A nanobody against a bacterial flavin reductase-like protein

The target was a bacterial protein containing a flavin reductase-like domain. Its binding site combined helices, strands and loops, presenting an exposed leucine, several aromatic side chains and scattered charges. All structures and binding outcomes described here were computed predictions, and none was measured in an experiment.

Target sequence: MKSFLPSMFYYGFPVVLLTTTDKDGNADVTPISCTFTLGTNAVIALVKLNKAYHNVMEVPEVVFNLPSAEMWEKVEAIAPYTAQNPVPPQKQGKYTYTDDKFAIAGFTKLPSDKVRAPRIAECPIQAEAKVKQVNDRDNFALIELEFVQVHAQDHLVIEENKINPLEWHPLIYNFKHYYSLGEHKGLNFTIK

Starting nanobody: QVQLQESGGGLVQPGGSLRLSCIASGRTSDIYSMGWFRQVPGKERTFVSGIMWGSGSTYYVNSVKGRFTISRDRAKNTVYLQMNSLKPEDTAVYYCAAGLDMQSLLYWGQGTQVTVSS

This is the structural model for those sequences.
């Protein structure tokens, strides 16, 4: 056993594609894993150089778009703000570099029911949330939220209001590695 | 790993101008944003201005809008802050910051003192 303090401690967190919008309706998508929930409450952290932080300060509403494990390449394509790939050769001369992260990843924006930020159609689960409180720190903010509407693909929903855990395959961020869930191990004592 | 080196601070009279520069070195290919924060003694560091590295979109705290202009030179991995119409309340240590991973904390420079006084 070794003792240390790591510079990064993402020990297996779900990826959230956080969508936000500015007051003019210009949307952003930002992959984060610095989240947790309790009931319909959530907390996220946003560093103050992110576009998402500045959007939330103008329009205090977000969507948690939950990508499936197979979507990891689309998530990684937008993880660095500037894509690593140069302008494709077939578009030389007339090509304009685009920073539209929705287009880069091939994401389809859908209007939300309760908030101004868009949903991502390709994400099997989409949760609309409103900001309850912003707790500033020096280079990031902790943002408390309440979910106001959840959307899920039909095959994921059981009993009208529950997500089927055997069918939901989240993308996991584990020390900068992308994983799916491993094998099913058992049930919580409250099941049944 | 990125290192940030600020320059351009100093003493200036109210109404004067200064231009801050910050050069990034090391793993600079992953920078998604750079910006400036400032700290007054006894207070926390606060956001001043930021620029998205790809799009060039800029952000400012309300107290500096119209007076400060952030810009970037991607080829030189450098961010600039042009500070015009300086006021005594702009006196602070100015820190350059860089974001390389949206899920990580910012990287910081050593800071440069800006003093605005008669």

Residues are numbered sequentially along each chain, without an antibody numbering scheme, and all mutations were in the nanobody. Each variant was made from the running best, initially the starting design, and compared with it.

The first variant combined M102F and L106D in CDR3. M102 had rested against target T30, and L106 against target V47, L49 and N139. The variant was a far poorer predicted binder and could not be placed reliably on the target. Putting a charged aspartate against valine and leucine was a plausible cause, although the mutations were not separated.

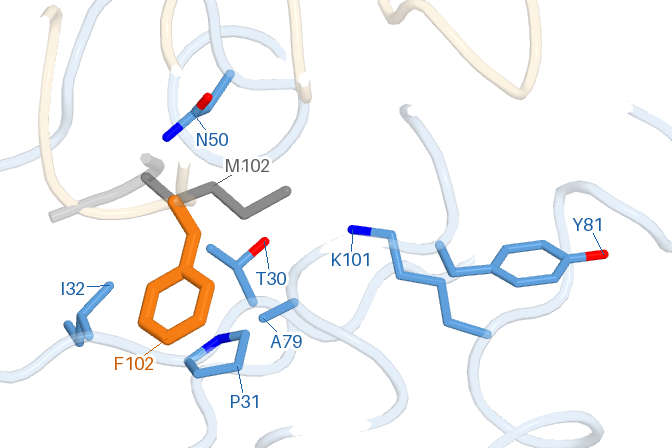
M102F near target T30, P31 and A79, with the old side chain gray, the new one orange and target residues blue. These views use one predicted model apiece and draw its polar contacts as dashes; only those that persist from model to model count as bonds in the text.

G99W replaced a CDR3 glycine that only grazed target L49. It was predicted to weaken binding greatly, and no dependable pose emerged. In this version of the nanobody, the loop may have been unable to accommodate a large ring in place of a flexible glycine.

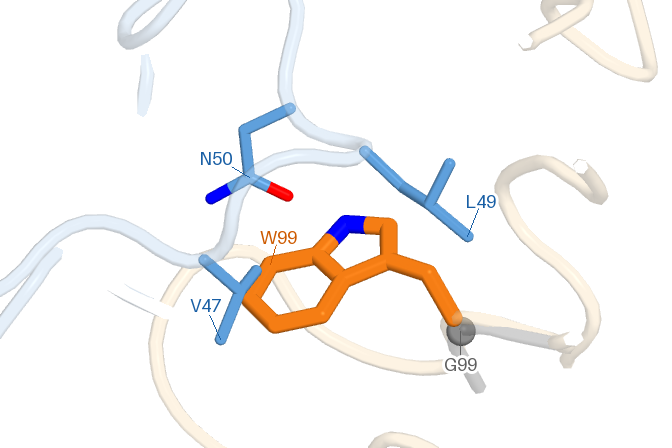
G99W laid onto the earlier design's pose, with target V47, L49 and N50.

L105S changed a CDR3 leucine lying against target N139 and F140. The mutation was computed to be highly unfavorable, leaving the binding geometry uncertain. A small polar serine probably could not replace the nonpolar surface that leucine offered to the phenylalanine ring.

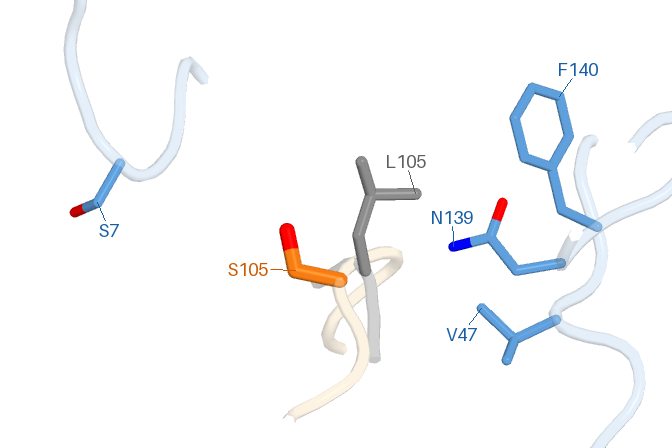
L105S with target S7, V47, N139 and F140.

In CDR1, Y32I replaced a tyrosine in marginal contact with target V47, L49 and N50. This was expected to hurt binding. The isoleucine found no stable partner, binder S33 lost its hydrogen bond to the target L49 backbone, and binder M52 left target K51. Binder Y59 and M102 gained contacts with target K51 and N50, respectively, but binder E44 approached the like-charged target D138. The cost may have come from this wider shift.

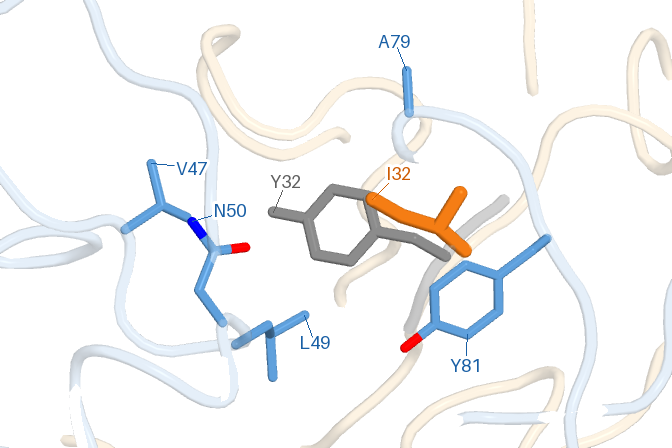
Y32I with target V47, L49, N50, A79 and Y81.

S33F and Q103R were made together. Binder S33 had touched target L49 and hydrogen-bonded to its backbone. Q103 had lain among target Y10, I32, S33 and Y173, with hydrogen bonds to target Y10 and S33. The pair was predicted to weaken binding severely, and gave no credible complex. A phenyl ring may have been too bulky for the serine's close approach, but either mutation could have contributed.

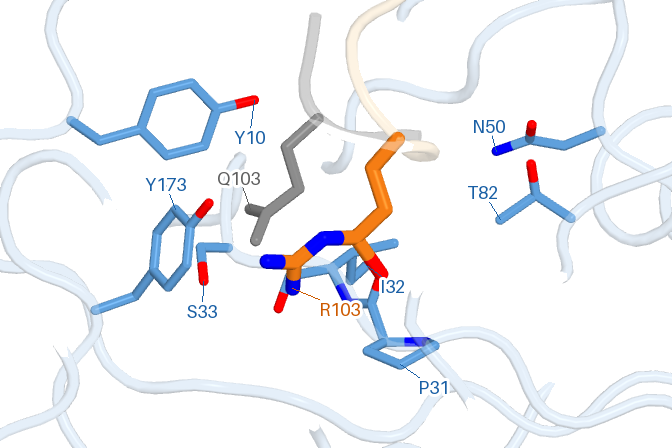
Q103R near target Y10, I32, S33 and Y173.

S55E altered a CDR2 serine that just reached target D99. The variant was a better predicted binder and became the running best. The glutamate formed a salt bridge with target K51 and lay against target D99. Attraction to the lysine presumably outweighed any repulsion from the aspartate.

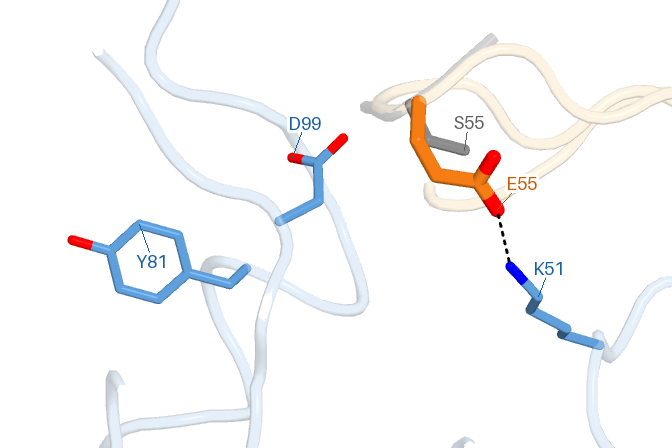
S55E with target K51, Y81 and D99.

The next variant paired Y32F with Y59D. Y32 had brushed target V47, L49, N50 and T82, while Y59 in CDR2 had leaned on the helical target residue H54. The combination was computed to be very unfavorable, with no trustworthy pose. Loss of aromatic packing against the histidine was one possible reason, and loss of the Y32 hydroxyl another.

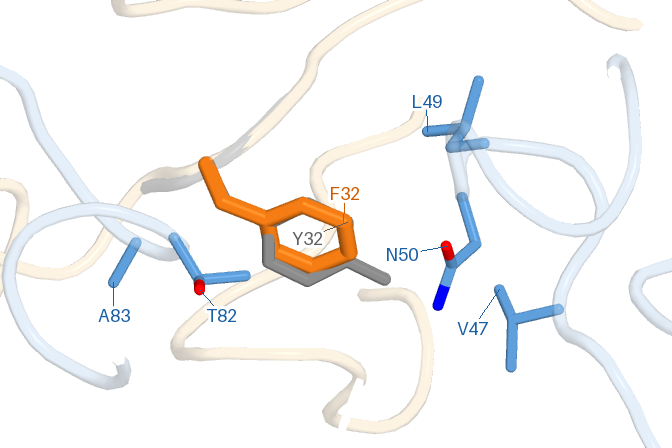
Y32F laid onto the earlier design's pose, near target V47, L49, N50 and T82.

Q103R was then made alone. The glutamine had contacted target Y10, I32 and Y173, hydrogen-bonding to target S33 and, through its own backbone, to target Y10. Predicted binding was essentially unchanged, and the mutation was not kept. Arginine preserved the interactions with target Y10, I32 and Y173, reached target P31, and exchanged the bonds to target S33 for one to target Y178. The trade appeared roughly even.

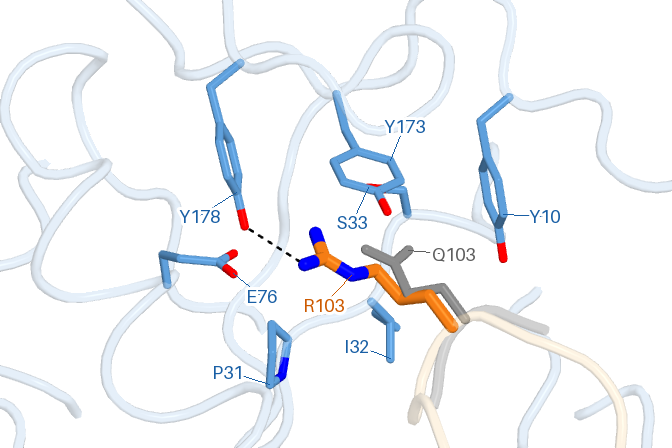
Q103R near target Y10, P31, S33, Y173 and Y178.

Y32F was next combined with E55G, changing both the loosely engaged CDR1 tyrosine and the glutamate paired with target K51. This was a much poorer predicted binder. F32 settled against target N50 and P80, and the G55 backbone hydrogen-bonded to target D99, but the salt bridge was gone. That loss probably mattered, given the earlier effect of S55E, although Y32F was never tested alone.

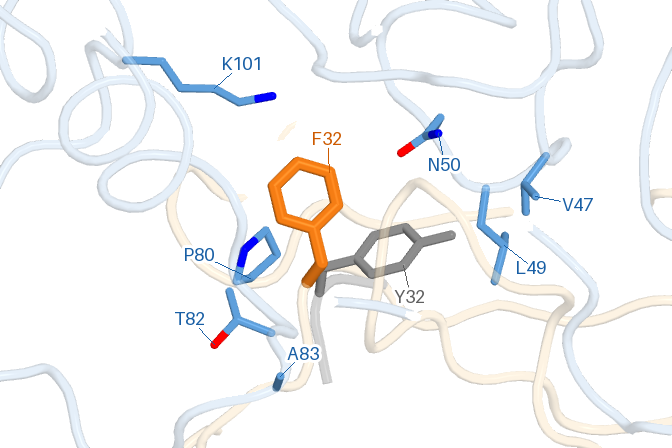
Y32F near target N50, P80, T82 and K101.

Another variant joined G99W and Q103R, replacing the glycine beside target L49 and the glutamine bonded to target Y10 and S33. Together they were predicted to strengthen binding, and both were carried forward. W99 covered target V47, L49 and N50, while R103 lay against target Y10 and Y173 and hydrogen-bonded to target Y178. Binder Y32 also gained a hydrogen bond to target K101. Since Q103R alone had been neutral, the tryptophan's packing was the likely gain. Its opposite effect in the starting design suggested that it depended on E55, R103 or both, in a way the contacts did not explain.

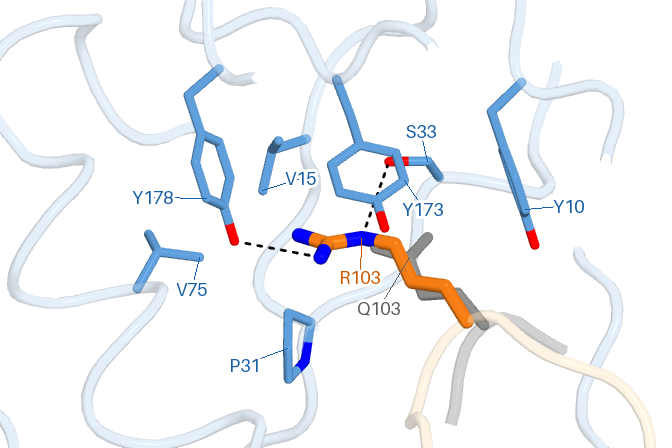
Q103R near target Y10, V15, Y173 and Y178.

A98I and R103L followed. A98 had only skimmed target L49, whereas R103 had engaged target Y10, Y173 and Y178. The pair was expected to hurt binding. I98 added no contact, and L103 touched target I32 and Y173 but lacked the hydrogen bonds to target Y10 and Y178. Binder L105 also left target F140. The tyrosine cluster seemed to prefer a long side chain with a polar tip.

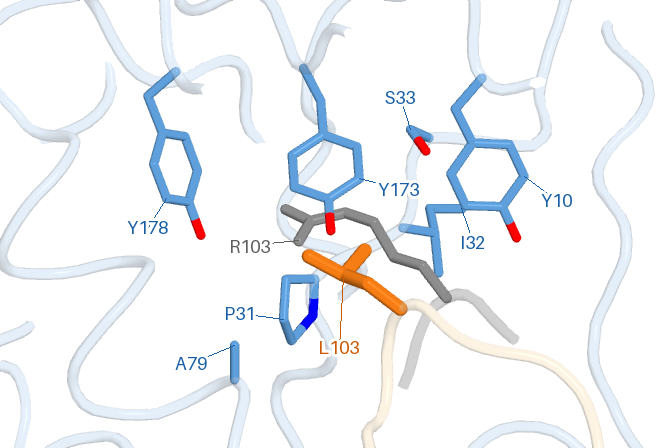
R103L near target Y10, I32, Y173 and Y178.

Y32L was introduced with M102F. Y32 had been hydrogen-bonded to target K101, and M102 had touched target T30, P31 and A79. The combination was computed to be favorable and became the running best. L32 packed against target T82 and A83, and F102 kept the methionine's partners while adding target I78 and T82. Binder R103 lost its bond to target Y178, and a like-charge approach between binder E55 and target D99 disappeared. Fuller nonpolar coverage of the helical surface probably explained the gain, which could not be assigned to either mutation alone.

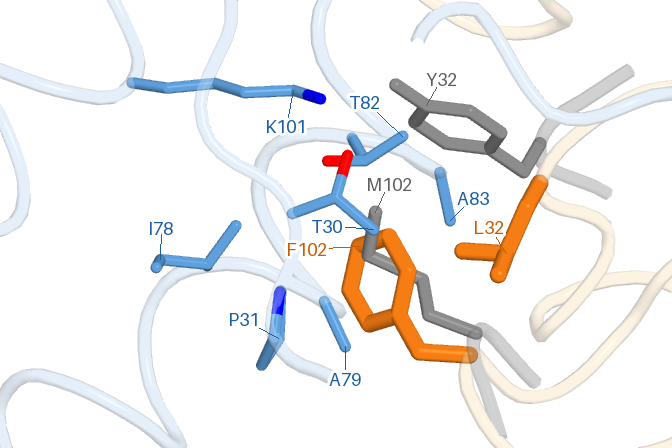
M102F and Y32L near target T30, P31, I78, A79, T82 and A83.

A98I was then tested by itself, again at the fringe of target L49. It was computed to be about neutral, and alanine was retained. Isoleucine made the same faint contact, suggesting that this side chain contributed little to the interface.

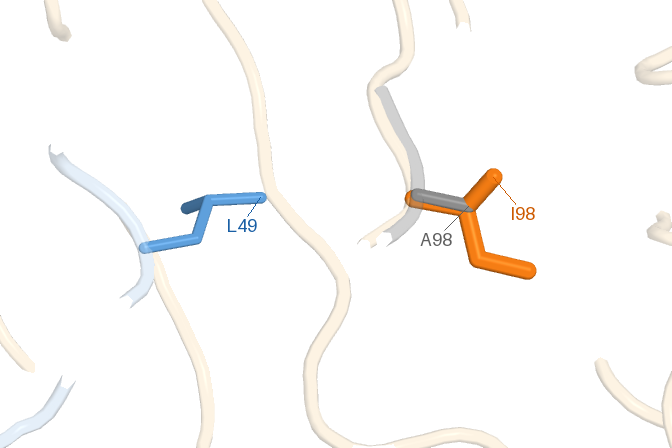
A98I with target L49.

L32V shortened the leucine resting on target T82 and A83. The variant was a poorer predicted binder. Valine scarcely reached target Y81 and T82, although binder R74 moved against target A83. Leucine's extra length apparently allowed packing that the shorter, beta-branched side chain could not supply.

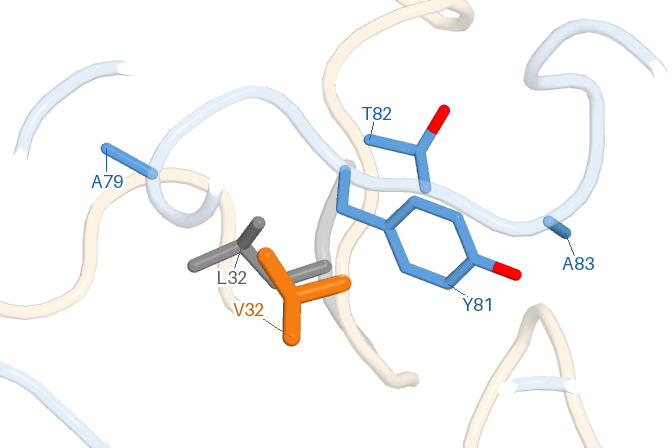
L32V with target A79, Y81, T82 and A83.

L32Y and F102V changed both the leucine on target T82 and A83 and the ring spanning target T30, P31, I78, A79 and T82. They were predicted to weaken binding. Tyrosine regained its hydrogen bond to target K101, but V102 touched only target P31 and A79, and binder R103 lost a bond to target S33. The recovered bond probably could not make up for the reduced packing.

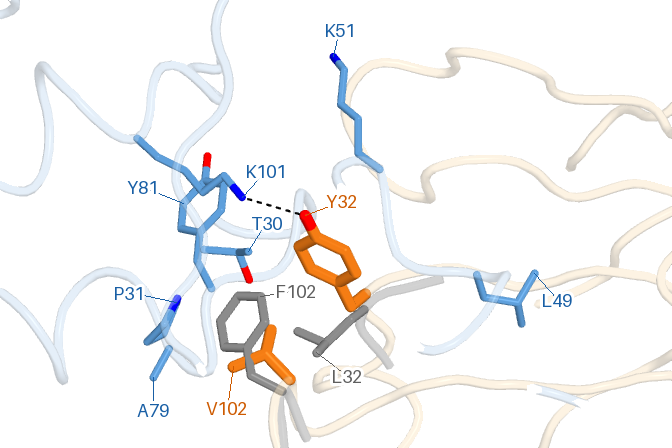
F102V and L32Y near target T30, P31, A79 and K101.

I31K and D101E altered two peripheral residues. I31 in CDR1 had lightly touched target A83, and D101 in CDR3 had skirted target M8, Y173 and K176. The pair was expected to hurt binding badly, and no reliable arrangement was found. These sparse contacts did not explain so large an effect.

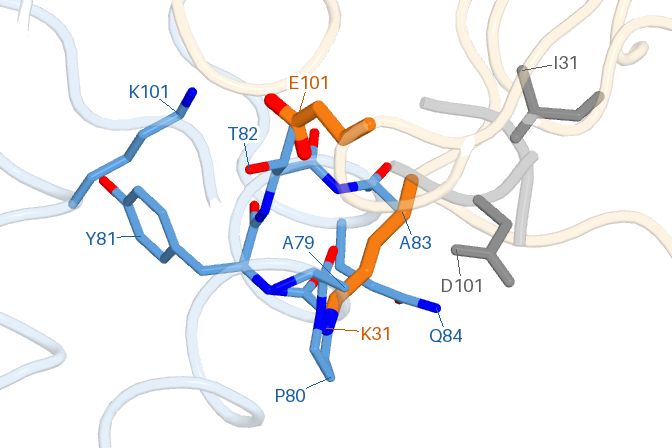
D101E and I31K laid onto the earlier design's pose, near target T82, A83 and Q84.

G35Y put an aromatic ring on a CDR1 glycine at the edge of target L49. This was computed to be strongly unfavorable, and the nanobody had no well-defined placement. The ring may have crowded the target leucine or the nanobody's own neighboring side chains.

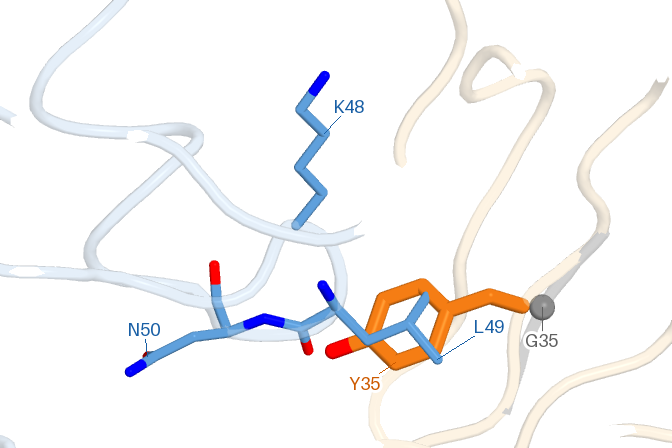
G35Y laid onto the earlier design's pose, with target K48, L49 and N50.

The best design overall carried Y32L, S55E, G99W, M102F and Q103R. It was a far better predicted binder than the starting nanobody, and its interface was modelled with confidence.

Final sequence: QVQLQESGGGLVQPGGSLRLSCIASGRTSDILSMGWFRQVPGKERTFVSGIMWGEGSTYYVNSVKGRFTISRDRAKNTVYLQMNSLKPEDTAVYYCAAWLDFRSLLYWGQGTQVTVSS

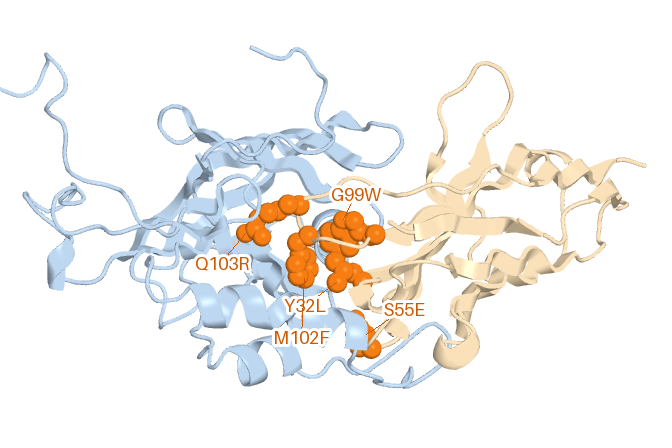
The whole final complex, with the target pale blue, the nanobody pale orange and side chains that differ from the start as orange spheres.

The predictions favored a binder that surrounded target L49 with nonpolar side chains, here F37, F47, W99 and L106, while binder S33 hydrogen-bonded to its backbone. Tryptophan at 99 helped only in the design that also had E55 and R103. A second patch, around target P31 and I78 to A83, was best served by phenylalanine at binder position 102 and leucine at 32. Binder L105 covered target F140, and binder Y59 lay on target K51 and H54.

Among polar contacts, the predictions favored glutamate at binder position 55, facing target K51, and a long hydrogen-bonding side chain at 103, beside target Y10, S33 and Y173. In the final model, binder R45 added a salt bridge to target D138, and binder G54 made backbone hydrogen bonds with target T82 and V87.

The predictions argued against valine or isoleucine at binder position 32, serine at 105 and tyrosine in place of G35. Less certainly, because the evidence came from paired mutations, they also disfavored aspartate at 59 or 106, phenylalanine at 32 or 33, glycine at 55, valine at 102, leucine at 103, and I31K with D101E.